Researcher: The target is a 2Fe-2S ferredoxin-type domain-containing protein from Pseudomonadota: MAECPVPVVFSRSAKEARWQPGGGSLLDLAEARGLTPEFSCRGGSCGTCKTRILAGQVSYTSPPAVAMGADEILICCSVPAASADHTVGLVLDL

The starting design is a 66-residue minibinder: GLEEIPIKVINANGRTYIIVRIGDRFVIARIEKDHFIITDDGKEYIYEKGDLKVIIREAIKVVLNQ

Structure prediction before any mutation:
Amino acid sequence: MAECPVPVVFSRSAKEARWQPGGGSLLDLAEARGLTPEFSCRGGSCGTCKTRILAGQVSYTSPPAVAMGADEILICCSVPAASADHTVGLVLDL
Amino acid sequence: GLEEIPIKVINANGRTYIIVRIGDRFVIARIEKDHFIITDDGKEYIYEKGDLKVIIREAIKVVLNQ
Repeated sequence: MAECPVPVVFSRSAKEARWQPGGGSLLDLAEARGLTPEFSCRGGSCGTCKTRILAGQVSYTSPPAVAMGADEILICCSVPAASADHTVGLVLDL
Repeated sequence: GLEEIPIKVINANGRTYIIVRIGDRFVIARIEKDHFIITDDGKEYIYEKGDLKVIIREAIKVVLNQ
């Protein structure tokens, strides 16, 4: 999990946000910015929160229980990954 | 000058985003057809379109006021 603020771009909705350490999942961030992402659960077991990631990396607070493509993440149980290079940020196709 | 401020340019979904960072503080600018928008922790500042130099200058002002 990242230990500094991370820029997050929701490129499909044209929204931008700042993820703060301890601020919850990427789903929590999206909802705080007024997005209504599709989901059926918050634990990563159903796959309805799958989102394509266009740049950056995430880590999971709960192991994903569904098959995912290489460019897919589960926003309900993910956070920005710990990384030395925080200038990239995250770009989500949401 | 511009070459002294770290910036990152992102192109996604037909839009251009510019991240301007000073130390641990940053803002994100989104460039639209006829304007640009600087977002600071959910607060949006809307500007008439300017070139990259103008966008970075306004973004720096917002970062410095955080």

What does the site look like?

Modeller: All structures and binding effects here are computed, not measured. The site is mostly strands and loops. Binder Y17, I19, F26 and I28 cover a patch around target P7 and V9, while binder I10 touches target V91. On the polar side, binder R30, D40 and E44 form salt bridges with target E16, R18 and R33, respectively. Each variant is compared with the reference, the best design so far.

Researcher: True or false: I10L with R30V strengthens predicted binding.

Modeller: False; predicted binding gets weaker. In the reference, binder I10 rests on target V91, and binder R30 pairs with target E16 and hydrogen-bonds to the backbone of target A14. Valine can make neither polar contact, which may explain the loss, but the variant has no reliable pose and either mutation could contribute.

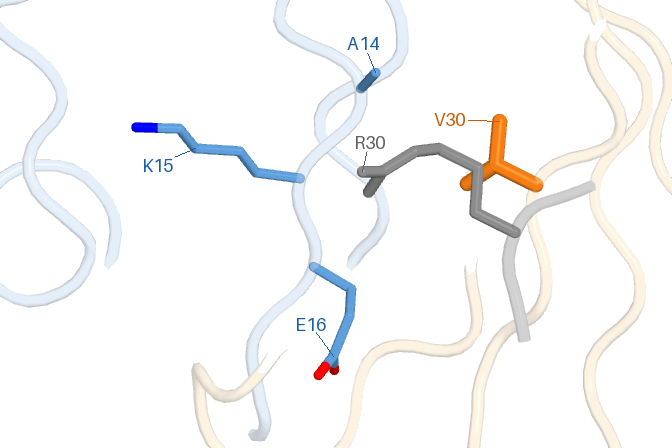
R30V beside target A14, K15 and E16, with the old side chain gray, the new one orange and target residues blue. These views use one predicted model apiece and draw its polar contacts as dashes; a bond that most other predictions lack is treated as absent in the text.

Researcher: Tell me what I28L with D41E does to affinity.

Modeller: Lowers it, in the prediction. Binder I28 sits against target P7, V9 and E16, whereas binder D41, in a loop, only grazes target R18. Leucine's different branching may fit this strand position poorly, though the variant cannot be placed confidently and the two effects are not separated.

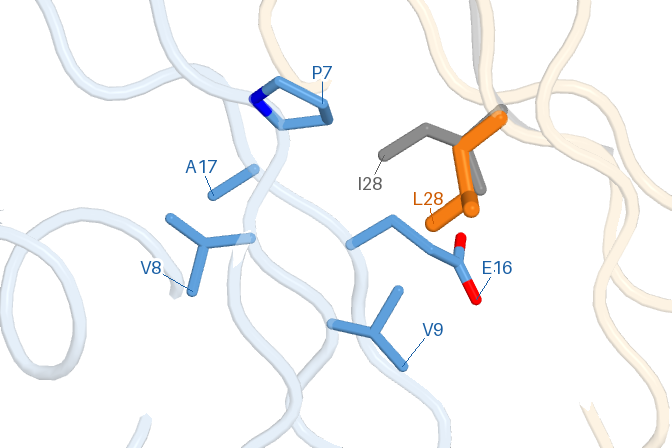
I28L overlaid on the reference pose, near target P7, V9 and E16.

Researcher: Y17R: keep or toss, binding-wise?

Modeller: Toss; predicted binding worsens greatly. Binder Y17, on the second strand, lies across target V9, S11 and E16. Arginine's contacts are uncertain. It could in principle pair with target E16, but a flexible, charged chain probably replaces the broad ring poorly.

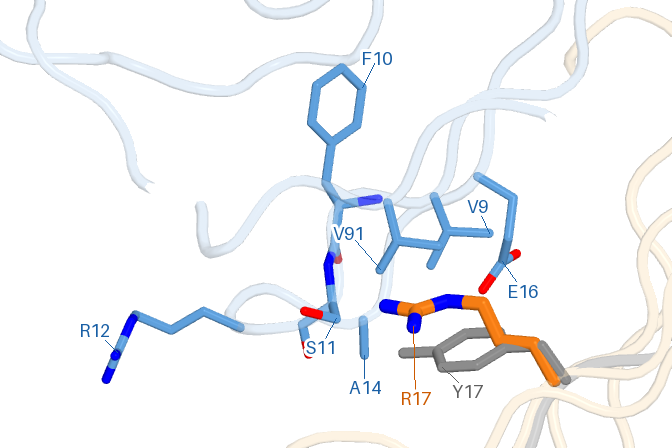
Y17R overlaid on the reference pose, near target V9, S11 and E16.

Researcher: True or false: I28R with D41Q improves modelled binding.

Modeller: False; modelled binding is far weaker. No dependable pose emerges. Putting a charge where binder I28 meets the nonpolar target P7 and V9 is a plausible cause, although the change at binder 41 may add to it.

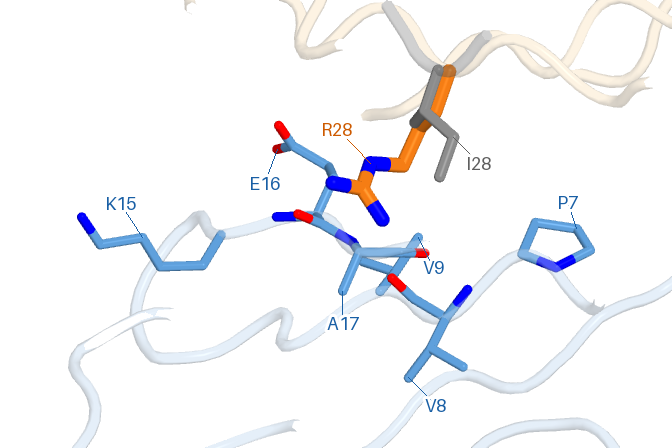
I28R overlaid on the reference pose, near target P7, V9 and E16.

Researcher: What does I28A alone do to affinity?

Modeller: It lowers predicted affinity. The bound arrangement is unresolved, but alanine is probably too short to fill isoleucine's space against target P7, V9 and E16. This single mutation suggests that the binder needs nonpolar bulk here.

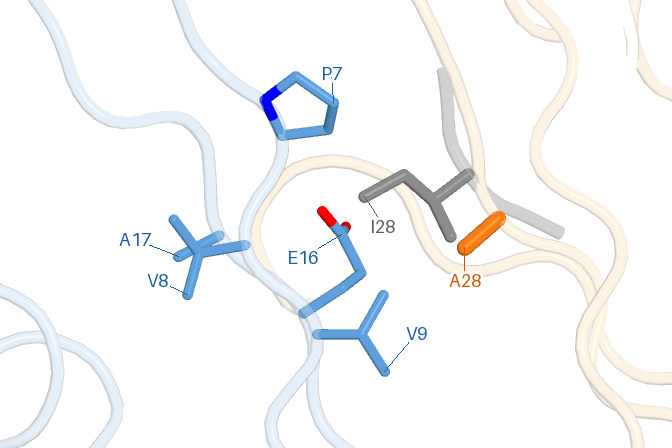
I28A beside target P7, V9 and E16.

Researcher: N13L with E44Q: keep or toss?

Modeller: Toss; computed binding is much worse. Binder N13 hydrogen-bonds from a loop to target S11, and binder E44 pairs with target R33 despite lying near the like-charged target E16. Leucine cannot make that hydrogen bond, nor glutamine that salt bridge. Either loss could matter, and there is no trustworthy pose to consult.

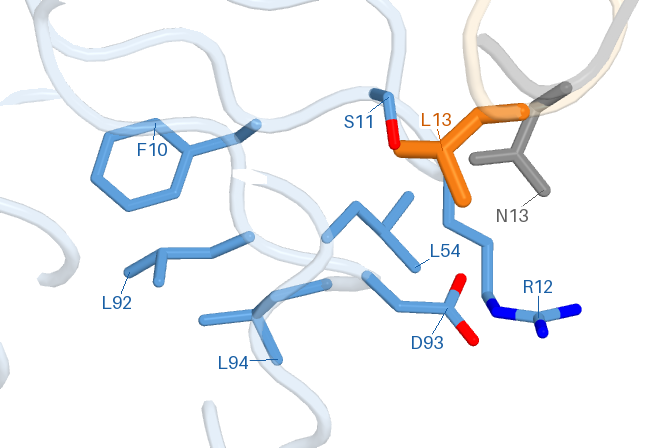
N13L overlaid on the reference pose, near target S11, R12 and D93.

Researcher: True or false: R21K with R30M strengthens predicted binding.

Modeller: False; predicted binding falls sharply. Binder R21 only brushes target T87, and lysine retains its charge. Methionine at binder 30, like valine earlier, cannot form a salt bridge with target E16. That makes R30M the likelier cause, though it is not isolated and the variant's placement is uncertain.

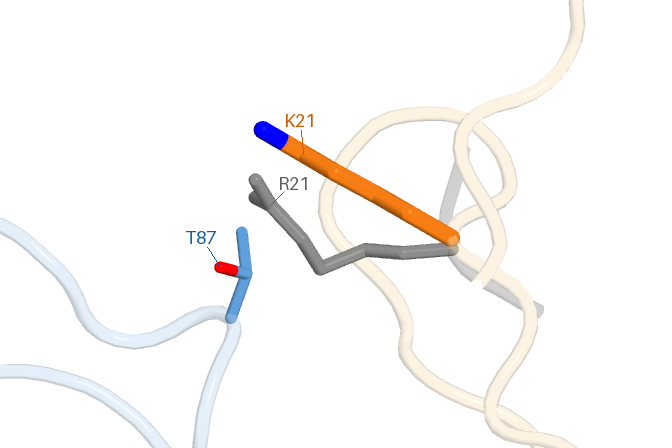
R21K overlaid on the reference pose, near target T87.

Researcher: Tell me what D41N does to affinity.

Modeller: Leaves predicted affinity about unchanged. Binder D41 hardly reaches target R18, and asparagine makes no lasting target contact, so this loop charge seems to matter little here. The starting design remains the reference.

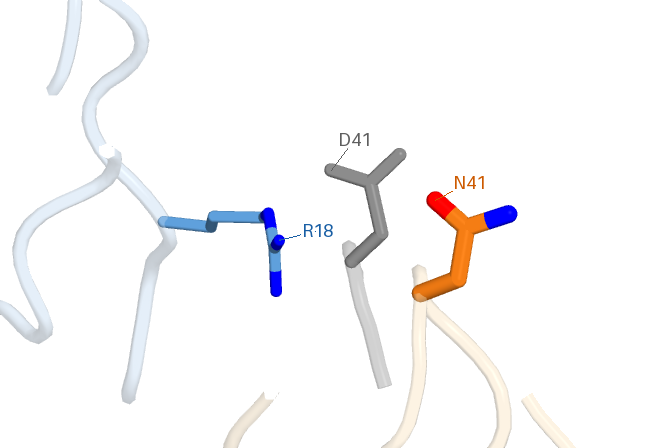
D41N beside target R18.

Researcher: T39D: keep or toss?

Modeller: Keep; predicted binding improves, and this becomes the reference. Binder T39, on the fourth strand, hydrogen-bonds to target E16. Aspartate gives up that bond and rests its negative charge near the glutamate, but gains a salt bridge with target R33. Binder D41 also settles against target R18. Those gains apparently outweigh the repulsion.

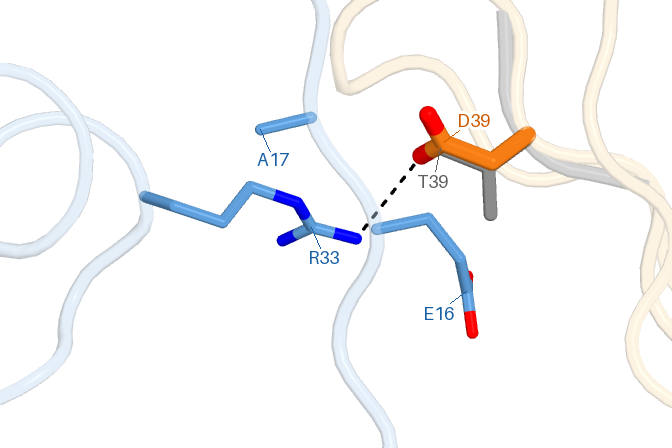
T39D beside target E16, A17 and R33.

Researcher: True or false: K8R with R21M strengthens computed binding.

Modeller: True, computed binding improves, and both join the reference. Binder K8, on the first strand, scarcely meets target T87; arginine hydrogen-bonds to it and lies against target T87 and V88. Binder R21 by now touches target T87 and hydrogen-bonds to the backbone of target H86. Methionine loses that bond but adds nonpolar contact with target P7. Binder N13 also gains contact with target R12. Broader packing may explain the gain, but neither mutation can take sole credit.

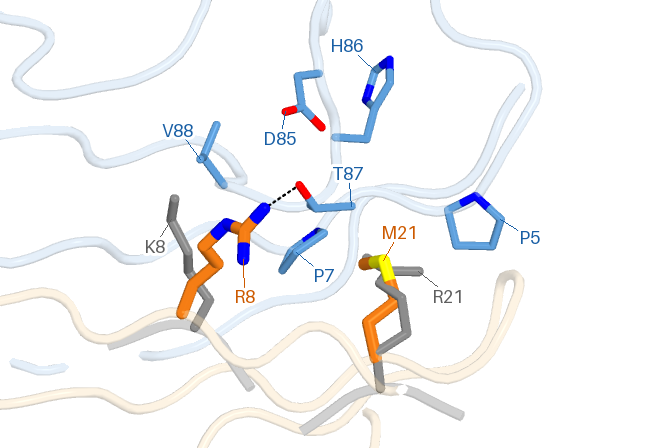
R21M and K8R beside target P7, H86, T87 and V88.

Researcher: What does I19L do to affinity?

Modeller: It lowers modelled affinity greatly. Both side chains touch target P7 from the binder's second strand, while binder R30 loses its packing against target E16. The contacts hardly explain so large a drop. Isoleucine's beta-branched shape, which suits strands, may help position its neighbours.

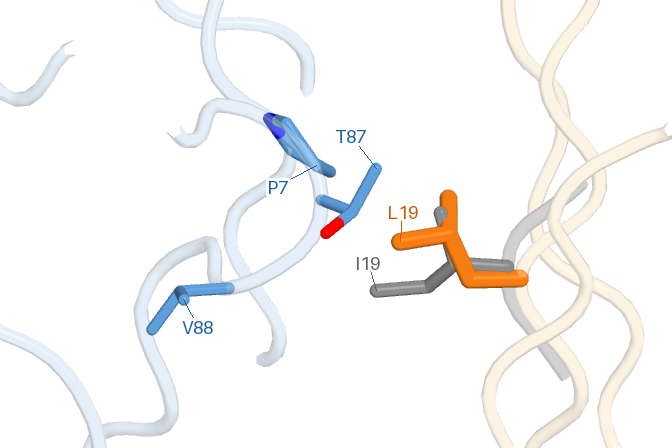
I19L beside target P7, T87 and V88.

Researcher: R15I with F26D: keep or toss?

Modeller: Toss; binding is predicted to be far worse. Binder R15 touches target A14. Binder F26, on the third strand, spreads over target P5, V6, P7 and R18, with a backbone hydrogen bond to the last. A small, charged aspartate probably cannot cover that largely nonpolar patch, but the new contacts are unknown and R15I may share the blame.

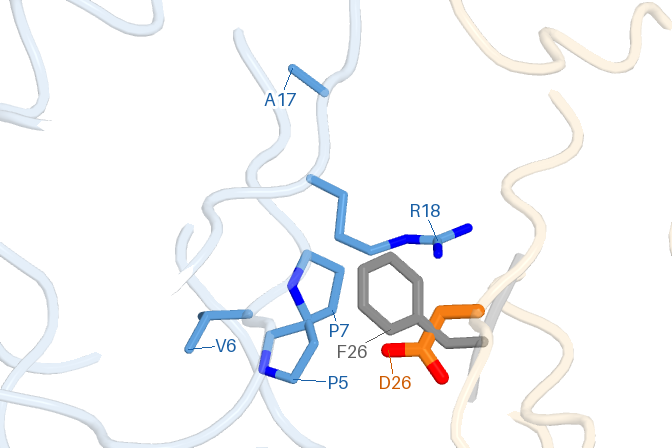
F26D beside target P5, V6, P7 and R18.

Researcher: True or false: Y17W strengthens predicted binding.

Modeller: True, predicted binding improves, so the reference takes W17. At this stage binder Y17 contacts target V9 and E16. Tryptophan keeps both, reaches target S11 and hydrogen-bonds to target E16. Taken with Y17R, this suggests that the partly polar patch suits a broad aromatic ring carrying a hydrogen-bond donor.

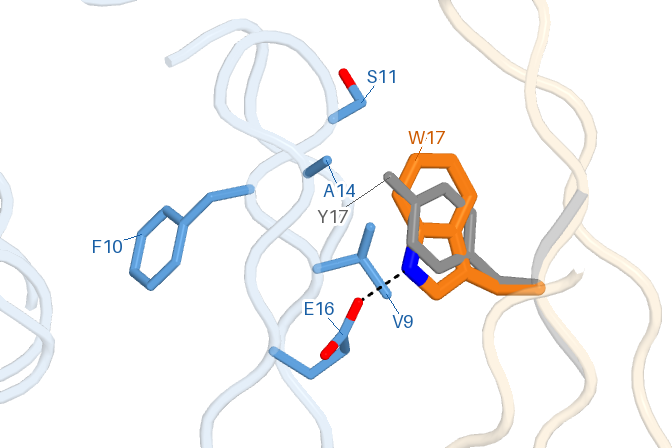
Y17W beside target V9, S11 and E16.

Researcher: Tell me what D24S does to affinity.

Modeller: Leaves computed affinity much the same, so the reference keeps D24. This binder loop residue skims target C4 and P5, and serine skims only P5. There seems little contact to gain or lose in the exchange.

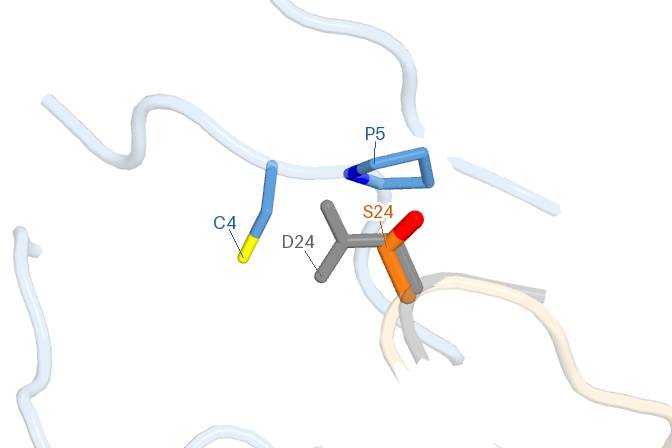
D24S beside target C4 and P5.

Researcher: P6V with I10K: keep or toss?

Modeller: Keep; modelled binding improves, and both carry forward. On the binder's first strand, valine touches target T87 just as proline does. Lysine preserves isoleucine's contact with target V91 and adds a hydrogen bond to the backbone of target V88, as suits a long carbon chain with a polar tip. Valine may also favor the strand, so the credit cannot be divided.

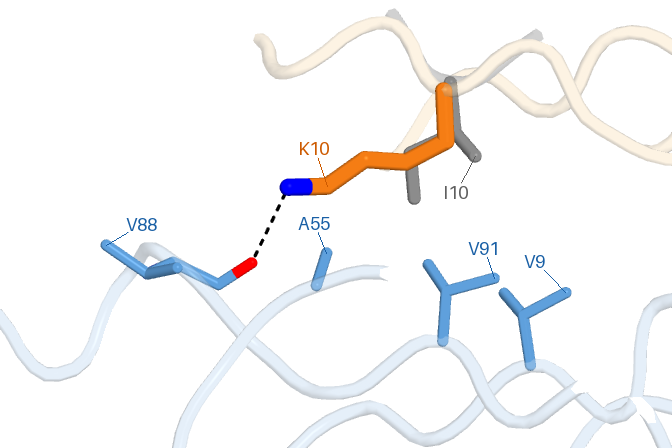
I10K beside target V9, A55, V88 and V91.

Researcher: True or false: R15M with I19F strengthens predicted binding.

Modeller: False; predicted binding gets much weaker. Methionine at binder 15 still touches target A14, and phenylalanine at binder 19 reaches target V9 as well as P7. However, binder M21 loses target P7, and binder E44 loses its salt bridge with target R33. The larger ring may displace its neighbours, though R15M could also contribute.

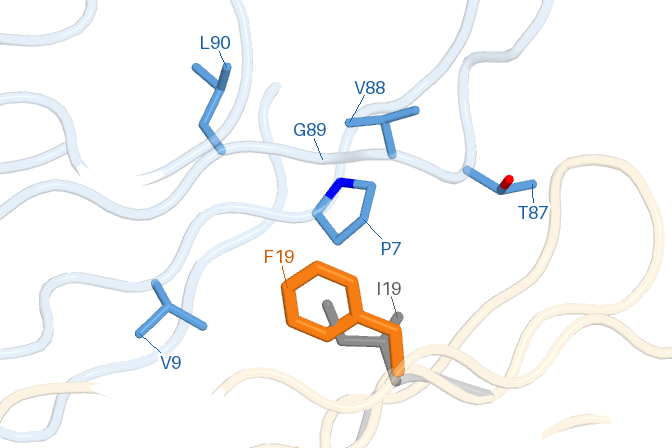
I19F beside target P7, V9, T87 and V88.

Researcher: What does D41E alone do to affinity?

Modeller: It lowers predicted affinity, so D41 stays. Binder D41 rests against target R18. The longer glutamate adds a salt bridge to that arginine, but binder D40 loses its own. The two acids appear to compete for one partner, and the exchange seems unfavorable.

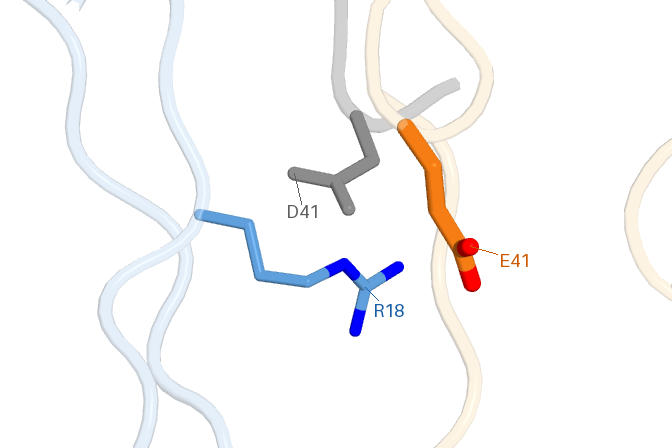
D41E beside target R18.

Researcher: Which design is best overall?

Modeller: The one carrying P6V, K8R, I10K, Y17W, R21M and T39D: GLEEIVIRVKNANGRTWIIVMIGDRFVIARIEKDHFIIDDDGKEYIYEKGDLKVIIREAIKVVLNQ

Its predicted binding is far better than the starting design's, and its interface is modelled with confidence.

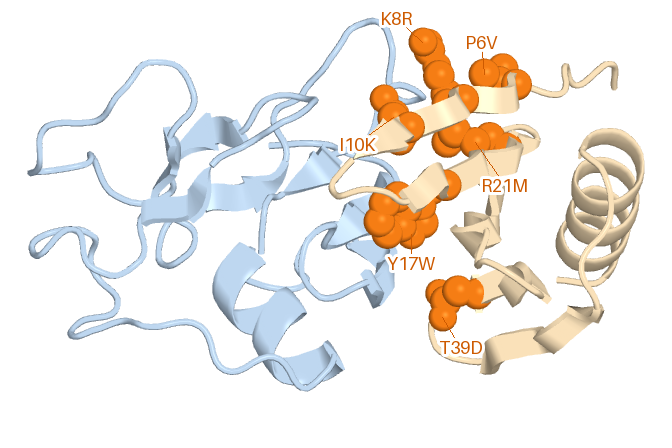
The final complex, with the target pale blue, the binder pale orange and side chains that differ from the start as orange spheres.

Researcher: What does this target want from a binder?

Modeller: The predictions favor a closely fitted nonpolar centre over target P5 to V9: tryptophan at binder 17, isoleucine at 19 and 28, and probably phenylalanine at 26. Beside it, along target T87, V88 and V91, they favor binder R8 with M21 and V6 with K10, each supported only as a pair. The long basic side chains there both pack and hydrogen-bond.

On the polar side, they favor an acid at binder 39 facing target R33. Binder R30 facing target E16, binder E44 facing target R33 and binder N13 facing target S11 also look worth retaining, though that evidence comes from paired mutations. Binder 24 tolerates serine, and binder 41 tolerates asparagine in the starting design.

The predictions argue against shrinking or charging the binder's central side chains, reshaping I19 even to leucine, and lengthening D41 into a rival for the salt bridge between binder D40 and target R18.